Client: The target is an acyltransferase from Cyanobacteriota: MQTAQDKKLRYQICCEKLPLAVYREVAAHLRQVEGVETGLIPQQSQHFDYTQSQVGGLWVEYSEQVNPGARQQVDRILAYYSDRFGPWEPS

The starting nanobody, numbered sequentially along its chain, is: QVQLQQSGGGLVQAGGSLRLSCAASGRTLSVLIIGWFRQAPGKEREFVGGIKWSSGGTTYADSVRGRFTISRDDAKATVYLQMNSLKPEDTAVYYCATWSAFITDYSAEYASIWGQGTQVTVSS

Predicted structure:
């Protein structure tokens, strides 16, 4: 019986052409939310392209005990950047 | 913060139709799914369907697919649930709810904000 261990909730997202500095800013804000982990996902490219970001997205993970307030705060942060830089897409 | 105000509901005979409304307010709609759960007496809340605010993409539970349609009015920030071909089994309290658009598990535990609920009763 696994009642003492809840499944972690995790997703990956990207924002087209978002600069590395902005990805790092987003991650910094997300890490401040209790129960939330996040990290950057390296850009997957078969050849060098200096006009593209070195980051292909970020992942977000909630602890199994995170409350709805943490999820709402993450959504608020993501919406702020989406309003400025374009939509987040699943990746 | 997002707030939800529901309207609609009521009593209808089997085979009939109703439309529920869920007016949303707040700054985070672009990253949310807004949709409905329902709860019949003595049962857990079950997912009915939802709409991604950003794209308009919809998802439905198998039990209502083909009979229920979700749409939105961007100007009014309102989501609609059109319920057709209603059956007595559809009798429940219907709750509008939100959750993150990137969470694909539609369990009620992942909903963040809930409307007040509205009764739908389908008589045979």
């Amino acid at each position: 019986m696994q009642t003492a261990q809840d499944k972690k909730l995790r997703y990956q997202i990207c924002c087209e052409k978002l600069p590395l500095a902005v990805y790092r800013e987003v991650a910094a804000h997300l890490r401040q939310v209790e129960g939330v982990e996040t990290g950057l996902i390296p850009q997957q490219s078969q050849h060098f392209d200096y006009t593209q970001s070195q980051v292909g997205g970020l992942w977000v993970e909630y602890s199994e005990q995170v409350n709805p307030g943490a999820r709402q705060q993450v959504d608020r942060i993501l919406a702020y950047y989406s309003d400025r830089f374009g939509p987040w897409e699943p990746s | 913060q997002v707030q939800l105000q529901q309207s609609g509901g009521g009593l209808v005979q089997a085979g009939g139709s109703l439309r529920l409304s869920c007016a949303a307010s707040g700054r985070t709609l672009s990253v949310l799914i807004i949709g409905w759960f329902r709860q019949a007496p003595g049962k857990e809340r079950e997912f009915v369907g939802g709409i991604k605010w950003s794209s308009g993409g919809t998802t439905y539970a198998d039990s209502v697919r083909g009979r229920f349609t979700i749409s939105r009015d961007d100007a009014k920030a309102t989501v609609y649930l059109q319920m057709n071909s209603l059956k007595p089994e559809d009798t429940a309290v219907y709750y509008c709810a939100t959750w993150s658009a990137f969470i694909t598990d539609y369990s009620a535990e992942y909903a963040s904000i809930w409307g007040q609920g509205t009764q739908v009763t389908v008589s045979s």

Consultant: The structures and binding effects here, however plausible, are computed rather than measured.

Client: With p.Ser100Gly/p.Ser112Thr/p.Ile113Leu, is binding to the target tightened or loosened?

Consultant: Greatly loosened, by the look of the prediction. In the binder's CDR3, Ser100 hydrogen-bonds to the target's Asp75, while Ser112 and Ile113 rest against its Gln72. Glycine has no hydroxyl to offer Asp75, which may matter, but the variant has no reliable pose and the substitutions cannot be judged separately.

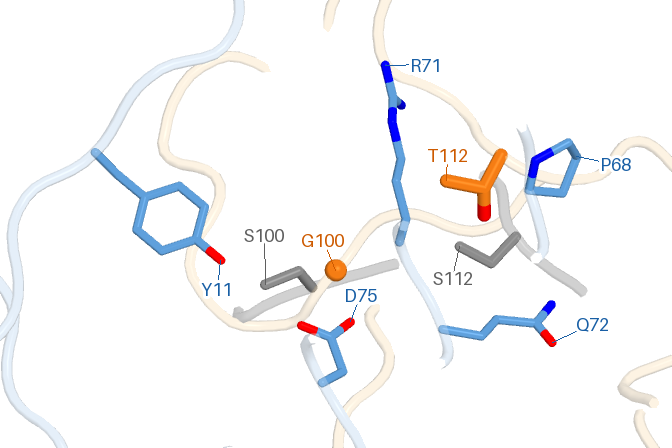
The binder's p.Ser100Gly and p.Ser112Thr near target Gln72 and Asp75, with old side chains gray, new ones orange and target residues blue. Each close-up shows one of several predicted models, with close polar atoms joined by dashes; a bond that most other predictions lack is treated as absent in the text.

Client: Is binding diminished in the p.Val31Ile/p.Glu109Asp/p.Ser112Asp variant?

Consultant: Yes, sharply diminished in the model. The binder's Val31, in CDR1, fits against the target's helix at Asp75, Leu78 and Ala79, and its Glu109 makes a backbone hydrogen bond to target Arg71. Isoleucine might crowd the helix, though no dependable complex emerges to show it.

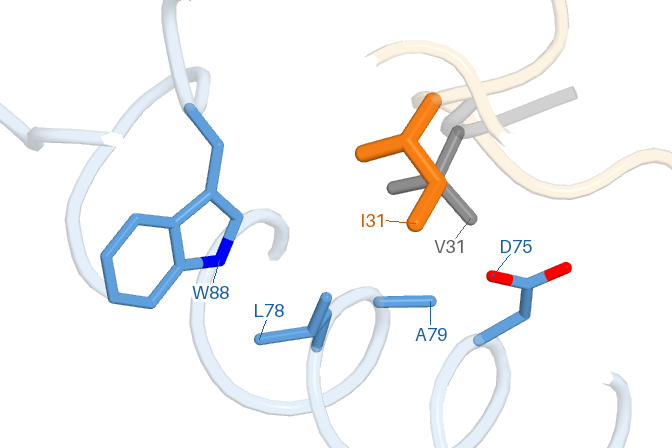
The binder's p.Val31Ile beside target Asp75, Leu78 and Ala79.

Client: Might the p.Arg27Asp/p.Phe102Leu variant be expected to bind more poorly?

Consultant: Yes, much poorer binding is expected, with no clear placement. The binder's Arg27, in CDR1, only grazes target Ala79, whereas its Phe102, in CDR3, nestles among target Tyr11, Ile13, Leu78 and Trp88. Losing a broad ring from that hydrophobic patch seems the likelier cause, though the charge reversal could contribute.

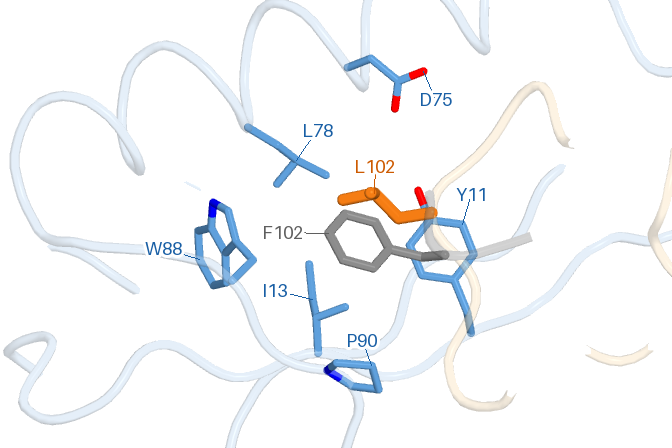
The binder's p.Phe102Leu among target Tyr11, Ile13, Leu78 and Trp88.

Client: True or false: p.Thr28Glu/p.Ser112Leu would boost the binder's affinity.

Consultant: False; predicted affinity drops steeply. The binder's Thr28, in CDR1, lies against target Arg76 and Ala79. Glutamate could in principle pair with that arginine, but it is longer and the acidic Asp75 is nearby. With the pose unresolved, neither substitution can be singled out.

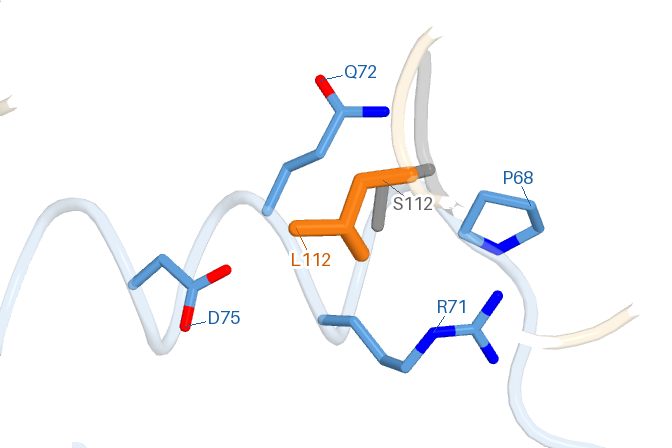
The binder's p.Ser112Leu, overlaid on the earlier pose, near target Pro68, Arg71 and Gln72.

Client: Would p.Tyr110Glu hurt how this binder sticks to the target?

Consultant: Yes, it's predicted to hurt badly, leaving no trustworthy pose. The binder's Tyr110, in CDR3, covers target Leu9 and makes a backbone hydrogen bond to Arg71. Glutamate still has a backbone, so the likely problem is putting a charge where an aromatic ring meets a hydrophobic side chain.

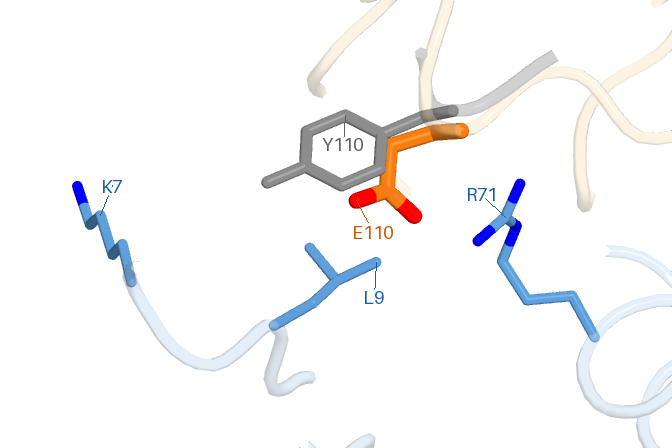
The binder's p.Tyr110Glu, overlaid on the earlier pose, near target Lys7, Leu9 and Arg71.

Client: Does p.Val31Tyr/p.Ser100Arg tighten or loosen binding?

Consultant: It loosens it greatly, the model suggests. Both binder positions hold small residues touching target Asp75. Arginine might seem a natural partner for an aspartate, but it and tyrosine probably need more room than the helix allows. No convincing pose remains to check this.

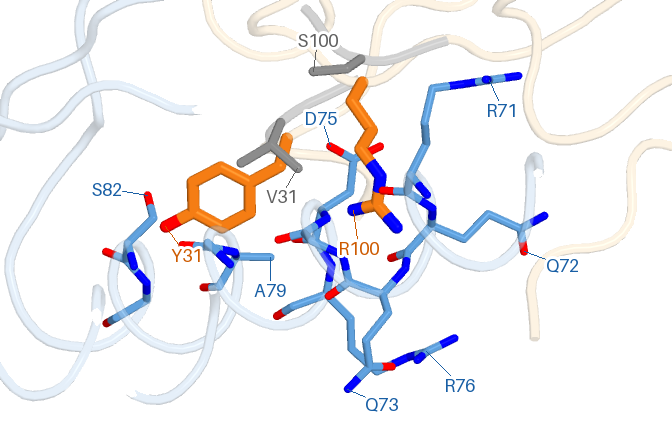
The binder's p.Val31Tyr and p.Ser100Arg, overlaid on the earlier pose, near target Asp75, Leu78 and Ala79.

Client: Is binding diminished in the p.Gly57Ser/p.Ser100Asn/p.Ser112Asp variant?

Consultant: No; it is predicted to be enhanced, and this becomes the working design. The binder's Asn100 keeps the hydrogen bond to target Asp75, and also hydrogen-bonds to and rests against Tyr11. Its amide can both donate and accept, which suits bridging helix and strand.

The binder's Asp112 trades target Gln72 for contact with Pro68 and a salt bridge to Arg71, but sits near the like-charged Asp75. Its Phe102 leaves target Leu78 and gains Glu89 and Pro90, while Ser57, in CDR2, makes no lasting contact. Asn100 is an appealing explanation, but is not isolated.

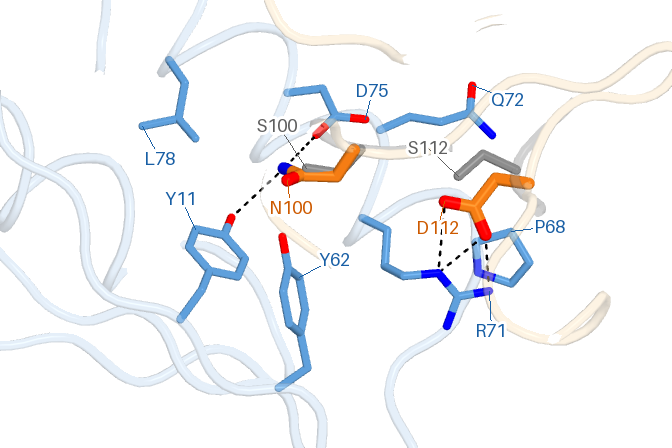
The binder's p.Ser100Asn and p.Ser112Asp with target Tyr11, Arg71 and Asp75.

Client: Might p.Thr28Tyr/p.Phe102Met/p.Tyr110Glu be expected to bind more poorly than that working design?

Consultant: Yes, far poorer binding is expected, without a settled pose. The variant removes the binder's rings facing target Tyr11 and Leu9, and adds bulk at position 28, against the target's helix. The glutamate was already damaging alone, so this says little about the others.

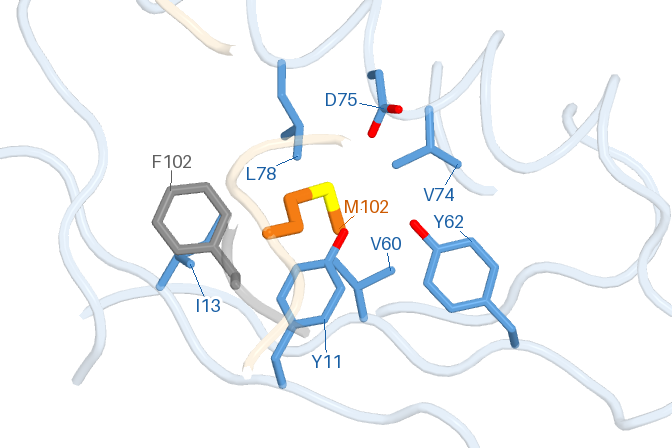
The binder's p.Phe102Met, overlaid on the earlier pose, near target Tyr11, Ile13 and Leu78.

Client: True or false: p.Phe102Leu/p.Asp112Gly would boost affinity.

Consultant: False; computed affinity goes far down, and the placement is uncertain. Leucine is hydrophobic but probably cannot span the target surface from Tyr11 to Pro90 as the binder's phenylalanine does. Glycine also rules out the salt bridge to target Arg71, so both may contribute.

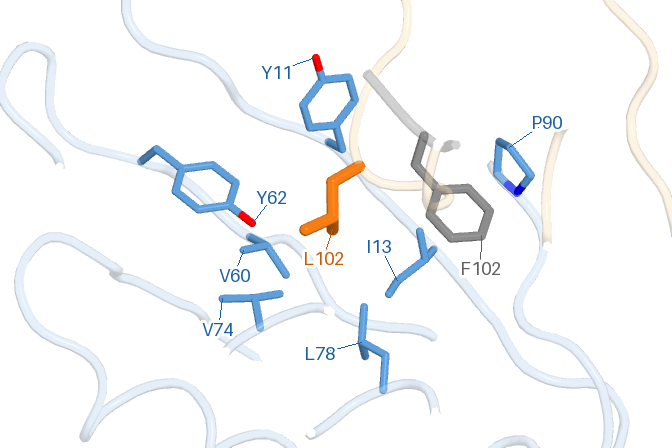
The binder's p.Phe102Leu near target Tyr11, Ile13 and Pro90.

Client: Would p.Phe102Ala/p.Asp112Gln hurt binding?

Consultant: Yes, it's predicted to hurt severely. Alanine would leave the target's patch around Ile13 and Trp88 largely uncovered, and glutamine has no charge to pair with Arg71. These are inferences from the old contacts, since no credible new pose appears.

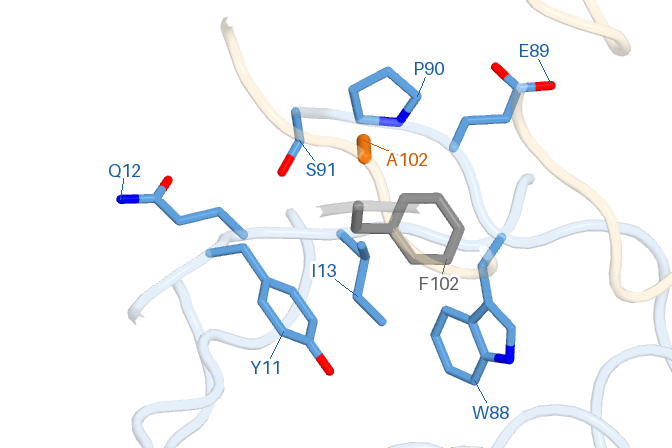
The binder's p.Phe102Ala facing target Tyr11, Ile13 and Trp88.

Client: With p.Phe102Met alone, is binding tightened or loosened?

Consultant: Much loosened, going by the prediction, and this isolates the position. The binder's Phe102 touches target Tyr11, Ile13, Trp88, Glu89 and Pro90; with methionine, the complex cannot be placed reliably. Hydrophobicity alone seems insufficient, and the ring's flat, rigid shape probably matters.

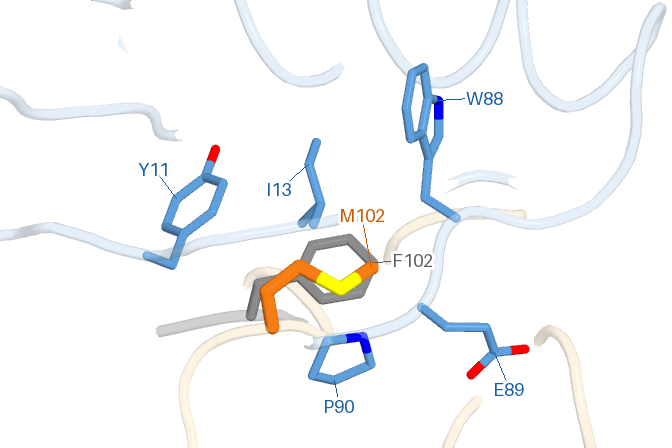
The binder's p.Phe102Met beside target Tyr11, Trp88 and Pro90.

Client: Is binding diminished in the p.Asp112Ser variant?

Consultant: No; the model has it enhanced, and the working design takes the serine back. The binder's residue 112 gives up target Pro68 and the Arg71 salt bridge and returns to Gln72, while its Ala111 regains a backbone hydrogen bond to Arg71. Perhaps repulsion from target Asp75 offsets the salt bridge. The earlier gain therefore seems to come from the binder's Asn100, Ser57 or both.

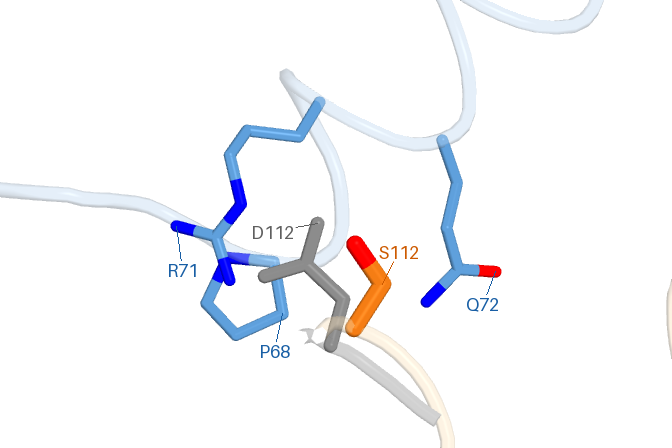
The binder's p.Asp112Ser near target Pro68, Arg71 and Gln72.

Client: Might the p.Ile33Thr/p.Trp99Ile variant be expected to bind more poorly?

Consultant: No; it should bind better, by prediction, and both substitutions enter the working design. Neither binder position, 33 in CDR1 or 99 in CDR3, touches the target consistently before or after, so contacts don't explain the gain. Smaller side chains might let the loops settle differently, but that is conjecture.

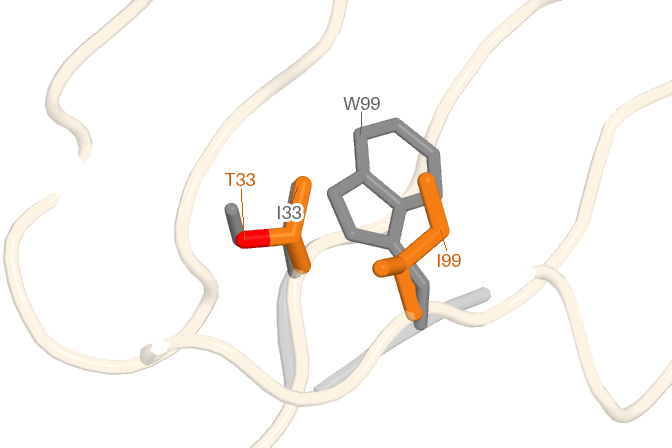
The binder's p.Ile33Thr and p.Trp99Ile, with no target residue close enough to draw.

Client: True or false: p.Val31Ile/p.Tyr110Phe would boost affinity.

Consultant: False; predicted affinity goes down, though the pose survives. The binder's Phe110 keeps tyrosine's contacts with target Leu9 and Arg71. Its Ile31 still touches target Asp75 and Ala79 but loses Leu78. The binder's Thr28 also parts from target Asp75, and its Ile103 from target Tyr62. Isoleucine's extra carbon may nudge the binder out of place, although the missing hydroxyl at 110 could also matter.

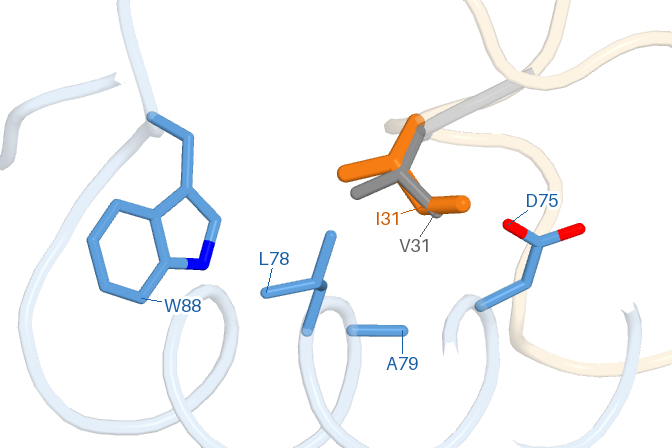
The binder's p.Val31Ile against target Asp75, Leu78 and Ala79.

Client: Would p.Val31Thr/p.Asp105Ser/p.Ile113Phe hurt binding?

Consultant: Yes, it's predicted to hurt a great deal. Threonine brings a hydroxyl to the binder's nonpolar contact with target Leu78 and Ala79. Serine cannot replace the salt bridge from CDR3's Asp105 to Lys7 in a target loop, and phenylalanine adds bulk beside target Gln72. Without a firm pose, any could be responsible.

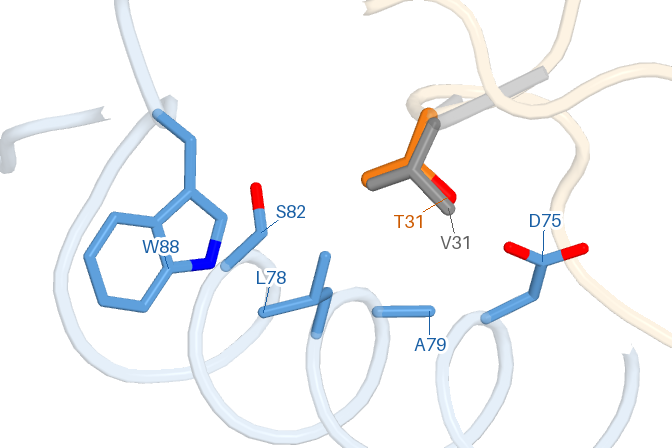
The binder's p.Val31Thr near target Asp75, Leu78 and Ala79.

Client: With p.Ser112Leu, is binding tightened or loosened?

Consultant: Seemingly neither, in the model, so serine stays. The binder's leucine keeps target Gln72 and reaches Pro68 and Arg71. However, its Ala111 loses the backbone hydrogen bond to Arg71, and its Ile103 and Ile113 lose target Tyr62 and Gln72, respectively. Gains and losses appear to cancel. This tolerance casts suspicion on p.Thr28Glu in the earlier pairing, albeit in a different background.

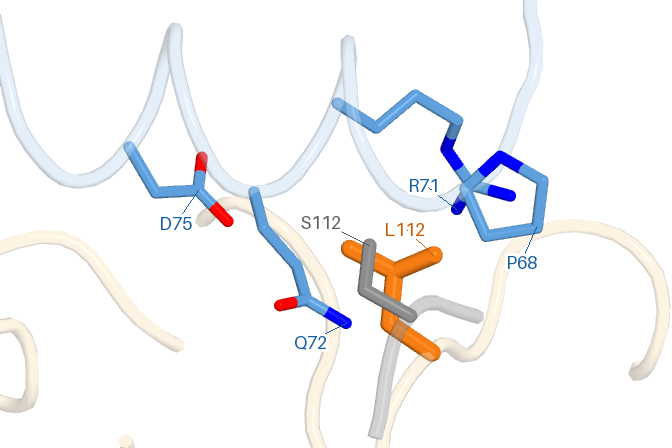
The binder's p.Ser112Leu beside target Pro68, Arg71 and Gln72.

Client: Is binding diminished in the p.Asn100Lys/p.Ile103Trp/p.Ser112Phe variant?

Consultant: Yes, heavily diminished in the prediction, with no definite pose. Lysine is unlikely to reproduce the binder's compact Asn100 bridge between target Tyr11 and Asp75. Its Ile103 fits among target Leu9, Tyr11 and Tyr62, where tryptophan may be too large. Position 112 grows too, so crowding is plausible but cannot be localized.

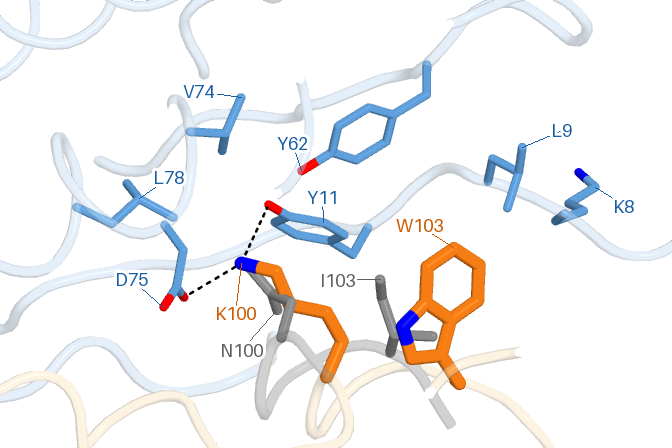
The binder's p.Asn100Lys and p.Ile103Trp near target Leu9, Tyr11, Tyr62 and Asp75.

Client: Might p.Ser112Asp alone be expected to bind more poorly?

Consultant: No; predicted binding is similar, and the working design is unchanged. The binder's aspartate keeps target Gln72 and forms a salt bridge with Arg71, but again approaches Asp75. Its Tyr110 and Ala111 lose their backbone hydrogen bonds to Arg71, and its Ile103 leaves target Tyr62. Serine's earlier advantage thus seems to depend on the background, and the salt bridge brings no net gain in either comparison.

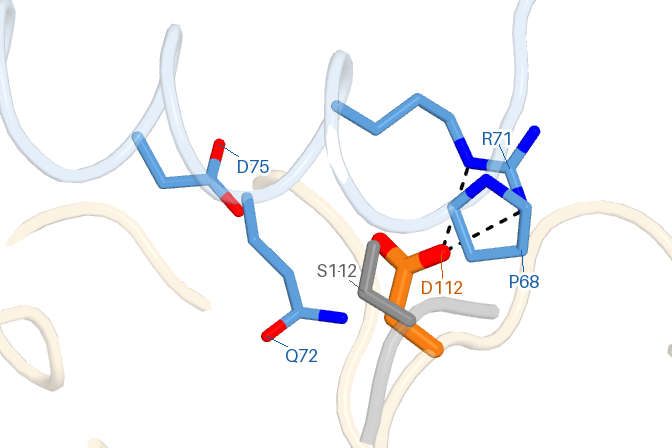
The binder's p.Ser112Asp with target Arg71, Gln72 and Asp75.

Client: True or false: p.Thr28Leu/p.Phe102Lys/p.Ile113Leu would boost affinity.

Consultant: False; modelled affinity falls sharply, and the binding mode is unclear. Lysine puts a charge where the binder's ring covers target Ile13 and Trp88. That is the main suspect, since even methionine is poorly tolerated there, though the leucines may disturb contacts with target Arg76, Ala79 and Gln72.

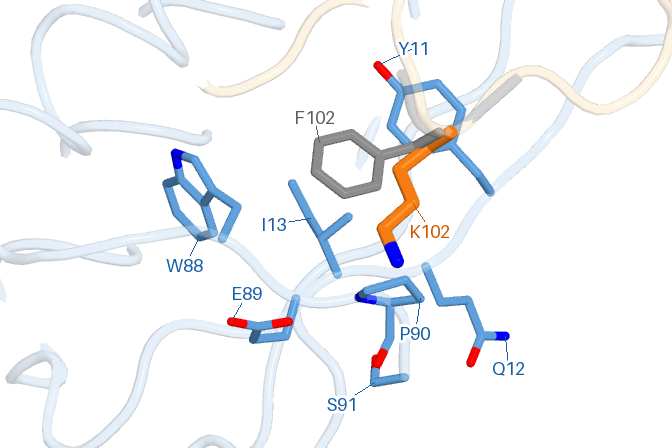
The binder's p.Phe102Lys, overlaid on the earlier pose, near target Tyr11, Ile13 and Trp88.

Client: Which design comes out best overall?

Consultant: The one carrying p.Ile33Thr/p.Gly57Ser/p.Trp99Ile/p.Ser100Asn, which has a confidently modelled interface and is predicted to bind far better than the start: QVQLQQSGGGLVQAGGSLRLSCAASGRTLSVLTIGWFRQAPGKEREFVGGIKWSSGSTTYADSVRGRFTISRDDAKATVYLQMNSLKPEDTAVYYCATINAFITDYSAEYASIWGQGTQVTVSS

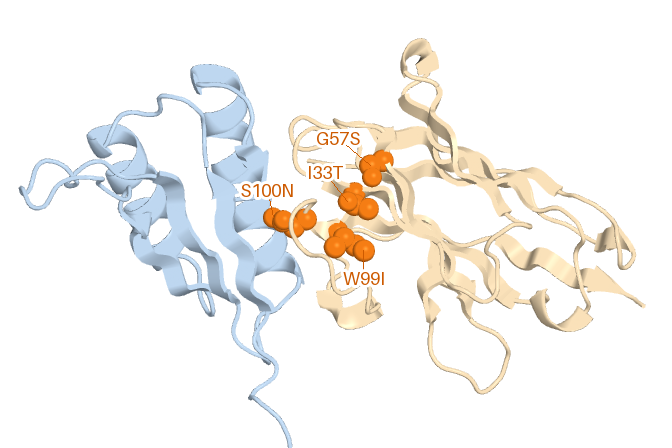
The whole final complex, with the target pale blue, the binder pale orange and side chains that differ from the start as orange spheres.

Client: What does this target want from a binder?

Consultant: The predictions favor hydrophobic cover for its strands and compact side chains against its helix. The firmest evidence is for the binder's aromatics: Phe102 over target Tyr11, Ile13 and Trp88, and Tyr110 on target Leu9.

Less directly, they favor the binder's Asn100 linking target Tyr11 and Asp75, small Thr28 and Val31 along the helix, Ile103 near target Leu9 and Tyr62, and acidic Asp105 facing target Lys7. Binder residues 109 to 111 hold target Arg71 through their backbones, while Gln1, Ser112 and Ile113 meet target Gln72. Position 112 accepts leucine or aspartate, but neither beats serine. The binder's Thr33, Ser57 and Ile99 accompany predicted gains without steady contacts.

The predictions argue against removing the ring at binder position 102, putting glutamate at 110 and, more tentatively, adding bulk at 28, 31 or 103, or long basic side chains at 100.